# Mutating a nanobody against an ArsR repressor domain

The target was the ArsR-type helix-turn-helix domain of a putative arsenical resistance operon repressor from Halobacterium salinarum, and the binder was a 124-residue nanobody.

Target sequence: AGGPALEADVGVLSALANETRYKIIRILHIAGEELCVCEFSPLLDVSDSAISHSLSQLTEAGLVTRRKDGKWRKYQTTMRGDALLVALNGSRR

Starting nanobody: QVQLVESGGGLVQAGGSLRLSCAASGFKSSYAVIAWFRRAPGKEREFVAAIAWLDGSTYYTDSVKGRFTISRDHAKNTVSLQMNSLRPEDTAVYYCARRLFTPLVDRAEYYSYWGQGTRVTVSA

The two are predicted to dock like this:
């Protein structure tokens, strides 16, 4: 019961352990709705490719989902992503 | 789901007025920025005006300053564009668009939600 679950949990925590990825998921969490890559570009001092890469890493970790809406790729937090952010916010001194 | 529905377009004589409305639903965040863009035949989409939902701050392209007023109505969940002193060059399909968070950006590629548009024709 520990091996695969442990690896999965470590993967999730590793996905959050980066300033850019953490900023992105926080923005999605605060928004409470789907956003495209385009909405991050004016907010963050990183390239569009870095934003896309970060969103892919968060998606692979199960913290964000991606949906195709016409030509747009839109992202939002998963229940798990929201729960982890609520835990971090609620445990903060 | 965020939905934007424009209304109020039509045919008007030069010098006349129209009021466009953008009905917004599905907004969860007060940090929305709502903008009007327009597309004239054969041209690319151009920025017209934007308003921040929370504090009501506005930004206008130079060609409409003094003639157009963007406003929001929290009770009706609408954003309006009052267009006065209309000119033939204002003829276009007008689109309502939305992004989250500041700044008030004037480039269409930064807006991810769009209405279907309402046609405005200004006759000479």
């Amino acid at each position: 019961a520990g091996g695969p679950a442990l690896e999965a949990d470590v993967g999730v925590l590793s996905a959050l352990a980066n300033e850019t990825r953490y900023k992105i998921i926080r923005i999605l969490h605060i928004a409470g709705e789907e956003l495209c890559v385009c909405e991050f570009s004016p907010l963050l001092d990183v390239s569009d490719s870095a934003i896309s890469h970060s969103l892919s890493q968060l998606t692979e970790a199960g913290l964000v989902t991606r949906r195709k809406d016409g030509k747009w790729r839109k992202y939002q937090t998963t229940m798990r992503g929201d729960a982890l952010l609520v835990a971090l916010n609620g445990s903060r001194r | 789901q965020v939905q934007l529905v424009e209304s109020g377009g039509g045919l008007v004589q030069a010098g006349g007025s129209l009021r466009l409305s953008c009905a917004a639903s599905g907004f969860k965040s007060s940090y929305a920025v709502i903008a009007w863009f327009r597309r004239a035949p054969g041209k690319e989409r151009e920025f017209v005006a934007a308003i921040a939902w929370l504090d009501g701050s506005t930004y206008y392209t130079d060609s409409v300053k003094g003639r157009f007023t963007i406003s929001r109505d929290h009770a009706k969940n609408t954003v309006s564009l009052q267009m006065n002193s209309l000119r033939p060059e204002d003829t276009a399909v007008y689109y309502c668009a939305r992004r989250l968070f500041t700044p008030l950006v004037d480039r269409a590629e930064y807006y991810s939600y769009w209405g279907q548009g309402t046609r405005v024709t200004v006759s000479a």

Numbering runs sequentially along each chain, with no antibody scheme. All structures and outcomes were computed rather than measured, with each effect judged by comparing predicted interfaces.

## The site

The site centred on target residues I27 to L43, where two helical segments flanked a loop, and extended to a strand bearing W72 and K74. It mixed nonpolar surface with the acidic E33 and E39.

The nanobody bound mainly through its CDR3 loop in the starting model. Its F101 lay against target I27, I30, A31 and L43, while its L100 covered A31, E33 and L35. Binder R98 formed a salt bridge with target E33, and binder S112 hydrogen-bonded to E39. From CDR1, K28 and Y31 reached target E33 and I30, respectively.

Each variant was made from the best nanobody so far, called the parent.

## F101Y

F101Y was predicted to be harmful and was not kept. The phenylalanine had rested among target I27, I30, A31 and L43, whereas the tyrosine variant could not be placed reliably. Tyrosine adds only a hydroxyl, which may have lacked a hydrogen-bond partner in this nonpolar patch.

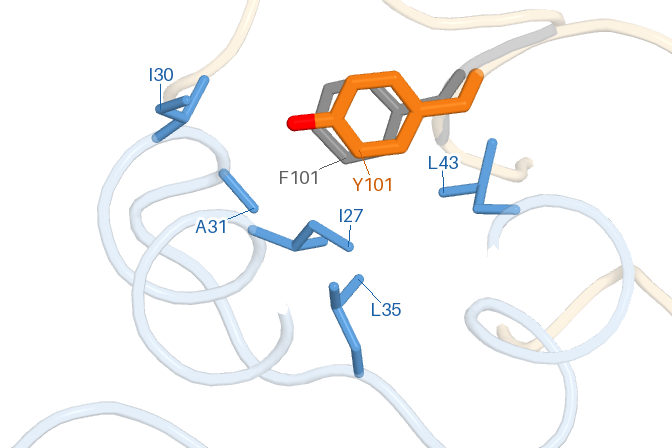
F101Y, with the old side chain gray, the new one orange, and target I27, I30, A31, L35 and L43 blue. Here and below, any dashes link polar atoms that lie close in one sampled model; the discussion ignores those that don't recur across predictions.

## F101L

With F101L, the modelled interaction stayed about the same, and the parent was retained. Leucine only grazed target I27, E39 and L43. Elsewhere, binder R99 gained a salt bridge to target E39 while binder S112 lost its hydrogen bond to it. Such rearrangements may have offset the smaller side chain's looser fit.

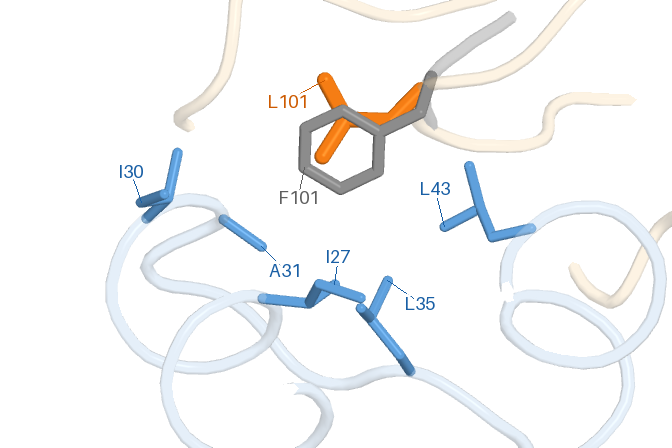
F101L beside target I27, I30, A31, L35 and L43.

## T102I

T102I was predicted to be tolerated but was not adopted. This CDR3 threonine had only brushed target L43, suggesting that there was little to lose. The variant's placement was uncertain, so its contacts offered no explanation.

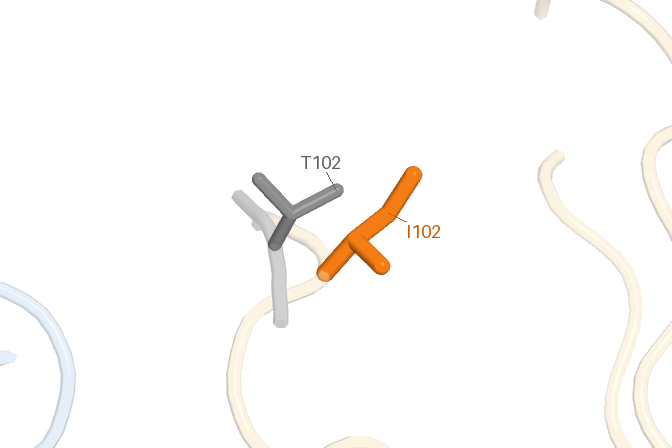
T102I, with no target residue near enough to draw.

## S112V

S112V made the modelled interaction far stronger, and this variant became the parent. Serine, late in CDR3, had touched target C36 and E39 and hydrogen-bonded to the latter. Valine gave up that bond, stayed against both residues and also reached target W72. Binder S29 meanwhile gained a hydrogen bond to the backbone of target A31. Beside a cysteine and a tryptophan, burying nonpolar surface was probably worth more than the lost bond.

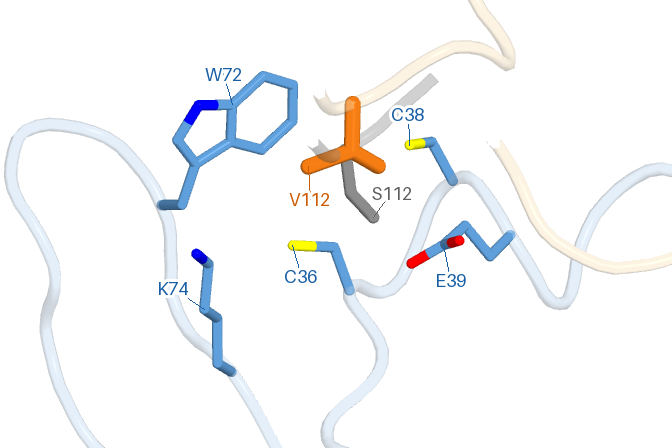
S112V among target C36, C38, E39, W72 and K74.

## S29I

The predicted effect of S29I was strongly negative, so serine stayed. This CDR1 residue had hydrogen-bonded to the backbone of target A31 and, through its own backbone, to E33. Isoleucine has no hydroxyl and needs more room, and either may have mattered, but no dependable arrangement emerged.

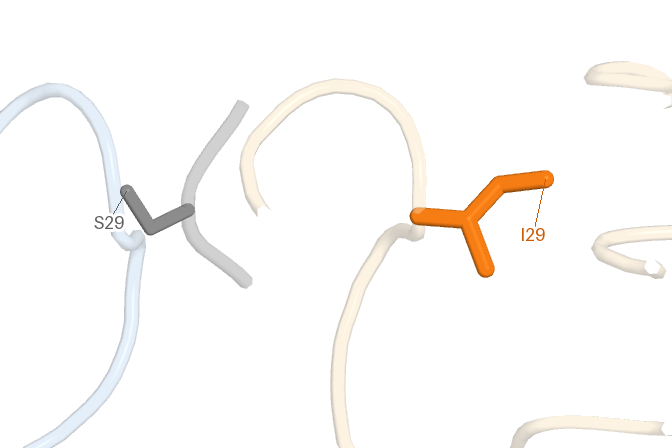
S29I, with the old binder laid onto the new pose and no target residue close enough to show.

## V112F

V112F was predicted to be very damaging and was discarded. Valine had fitted against target C36, E39 and W72, but with phenylalanine the binder's position became uncertain. A large, rigid ring was plausibly too much for this space.

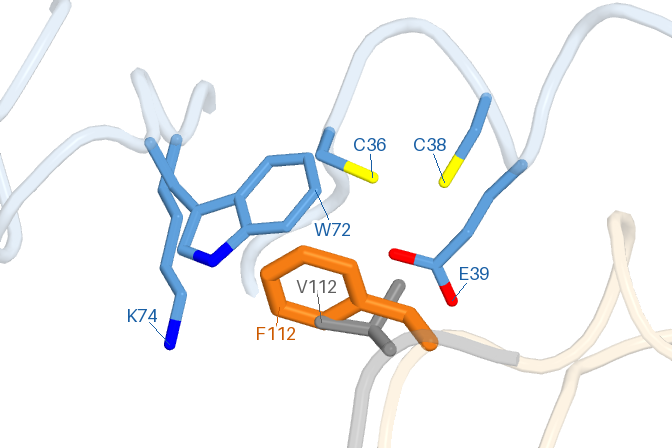
V112F beside target C36, C38, E39, W72 and K74.

## S29K

S29K weakened the modelled interaction, leaving the parent in place. Lysine lay along target A31, G32 and E33 without serine's hydrogen bonds. Binder L100 also lost its backbone hydrogen bond to target E39, although binder L104 gained contact with P42. Both substitutions at 29 suggested a preference for a small hydrogen-bonding side chain.

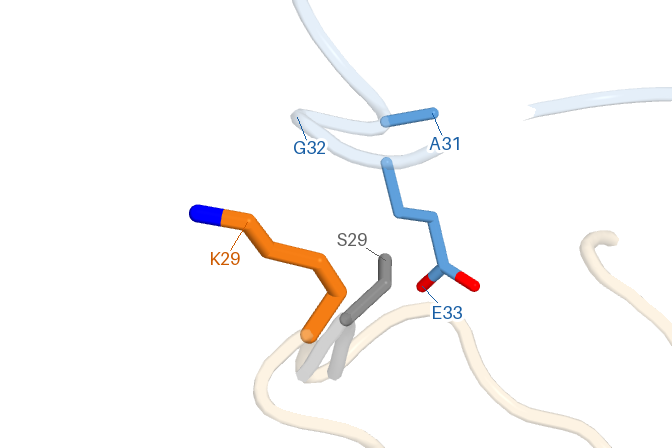
S29K next to target A31, G32 and E33.

## R99K+P103A+L104G

Together, R99K+P103A+L104G were predicted to be advantageous, and all three joined V112 in the new parent. Lysine, like arginine, only skimmed target E39 and P42. Alanine kept proline's contact with target P42 but not L43, and position 104 remained at the fringe of P42. Smaller side chains and a freer backbone may have helped CDR3 settle, but the contacts did not explain the gain, and no single mutation could be credited.

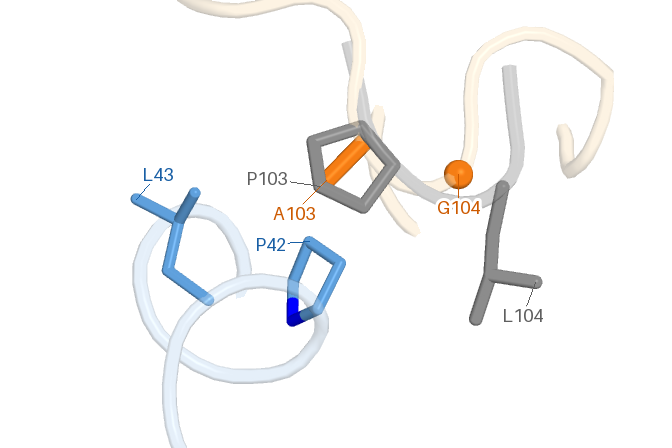
P103A+L104G near target P42 and L43.

## V112M

V112M was predicted to be harmless but brought no gain, so valine stayed. Methionine kept target C36 and W72 and exchanged E39 for L35, while binder S29 lost its hold on target E33 and binder F101 lost A31. A flexible nonpolar chain could apparently adapt where phenylalanine could not.

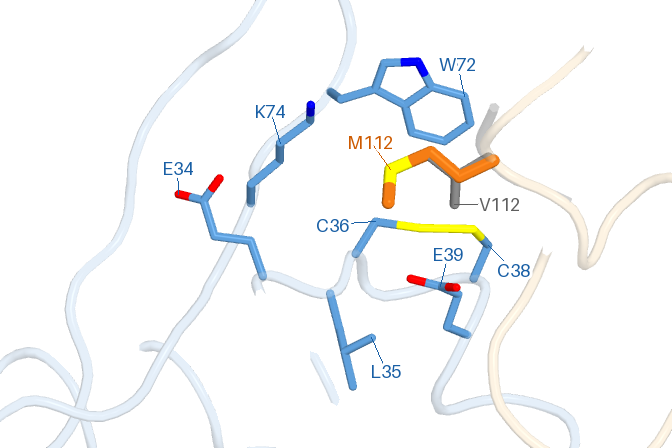
V112M among target residues including L35, C36, E39 and W72.

## F101I

The modelled interaction became far weaker with F101I, which was dropped. Phenylalanine had spanned target I27, A31 and L43, while the isoleucine variant had no trustworthy placement. Since leucine had been tolerated in an earlier parent, shape may have been the problem: isoleucine branches closer to the backbone.

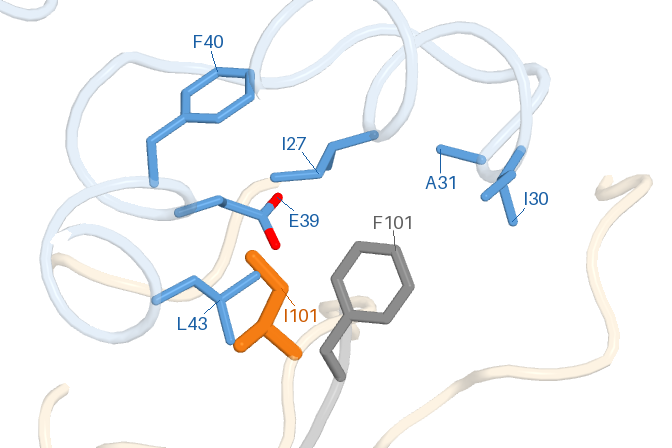
F101I facing target residues including I27, I30, A31 and L43.

## E109M

E109M had an essentially neutral predicted effect and was not carried forward. Both side chains at this CDR3 position scarcely reached target C38, so methionine had little to bury itself against. Binder F101 gained target I30, while binder Y110 and Y113 lost packing against S41 and K74, respectively.

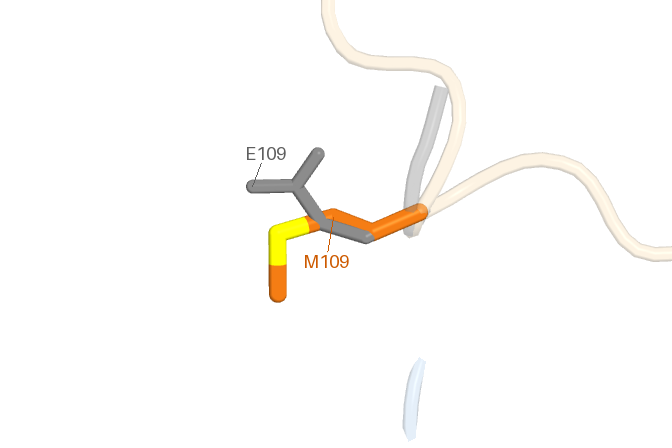
E109M, with no target residue within drawing range.

## A103V

A103V was predicted to be harmful, and alanine remained. Valine added target L43 to the existing P42 contact. However, binder L100 lost its backbone hydrogen bond to target E39, and binder Y110 and V112 lost S41 and W72, respectively. The extra bulk may have shifted CDR3, making a local gain costly along the loop.

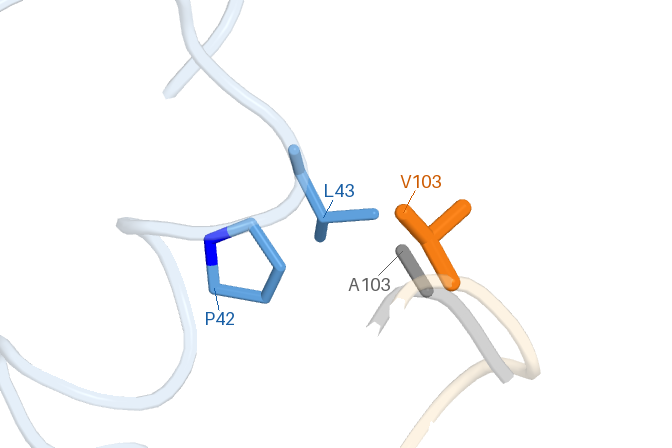
A103V against target P42 and L43.

## V112S

The reversion V112S had a negative predicted effect, so valine was retained. Serine still touched target C36 and W72, hydrogen-bonded to E39, and used its backbone to bond with W72 and K74. Added hydrogen bonds need not help, since polar groups must give up water to form them. The result again pointed to nonpolar character as the advantage at 112.

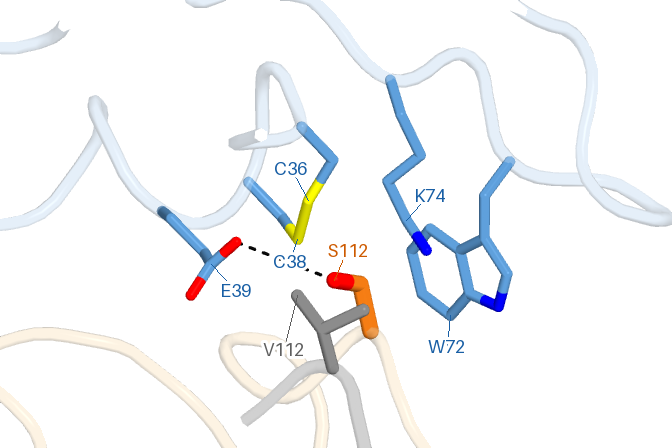
V112S with target C36, C38, E39, W72 and K74.

## E109W

E109W was predicted to be damaging and was set aside. Tryptophan, like glutamate, made only glancing contact with target C38, and binder F101 gained target I30. These contacts did not account for the decline.

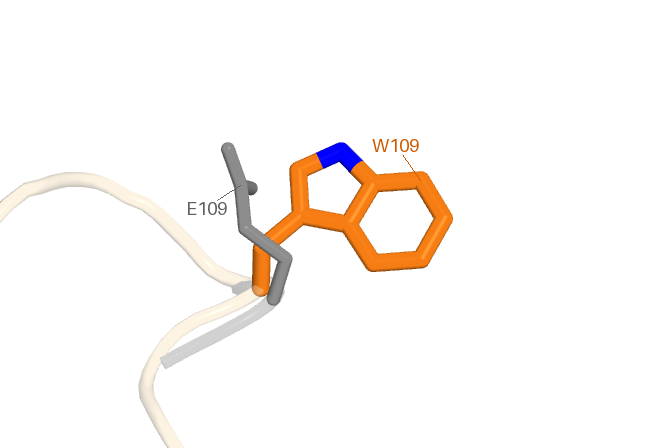
E109W, with no target residue close enough to appear.

## Y31F

Y31F was predicted to be slightly helpful and entered the parent. The CDR1 tyrosine had leaned on target I30, whereas phenylalanine had no consistent partner. Target E39 gained a salt bridge from binder K99 and a hydrogen bond from the backbone of binder F101, while losing contact with binder V112. The small benefit may therefore have been indirect.

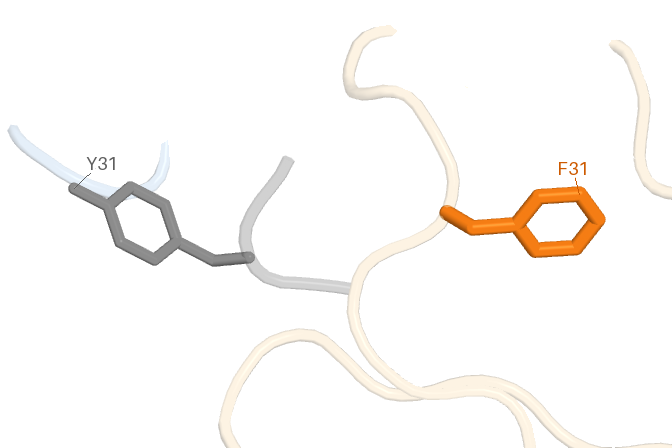
Y31F, with the old binder overlaid on the new pose and no target residue near enough to draw.

## F101M

F101M left the modelled interaction much weaker and was not kept. Phenylalanine had contacted target I27, A31, E39 and L43, with a backbone hydrogen bond to E39. The methionine variant could not be positioned with confidence. Its slender, flexible chain may have anchored the loop less well than phenylalanine or leucine.

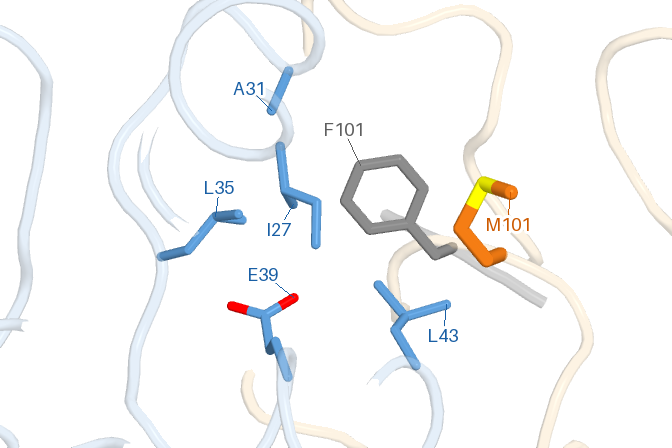
F101M beside target I27, A31, L35, E39 and L43.

## The resulting design

The best design carried Y31F+R99K+P103A+L104G+S112V. Its modelled interaction was far stronger than that of the starting nanobody, though the interface was predicted with only moderate confidence.

Final nanobody: QVQLVESGGGLVQAGGSLRLSCAASGFKSSFAVIAWFRRAPGKEREFVAAIAWLDGSTYYTDSVKGRFTISRDHAKNTVSLQMNSLRPEDTAVYYCARKLFTAGVDRAEYYVYWGQGTRVTVSA

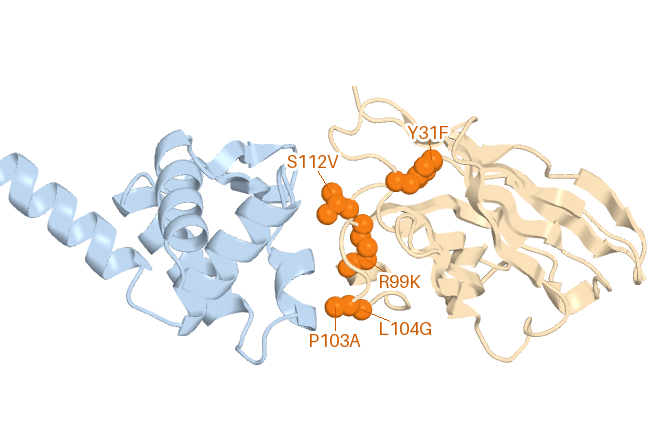
The whole final complex, with the target pale blue, the binder pale orange and the side chains that differ from the start as orange spheres.

## What this target wants

The predictions favored two nonpolar anchors in CDR3. At binder position 101, phenylalanine suited the patch formed by target I27, A31 and L43, and leucine was tolerated. At binder position 112, valine or methionine suited target C36 and W72.

Around these anchors, the favored design met the target's acids with positive charges, pairing binder R98 with E33 and binder K99 with E39. Its small, polar S29 hydrogen-bonded to target A31 and E33, and its compact A103 sat against P42 and L43. Binder L100, Y110 and Y113 also carried contacts, though, like R98, they were never varied.

The predictions disfavored tyrosine, isoleucine or methionine at binder position 101, phenylalanine or serine at 112, isoleucine or lysine at 29, valine at 103 and tryptophan at 109. Overall, they favored nonpolar side chains of a fitting size and shape over simply adding bulk or hydrogen bonds.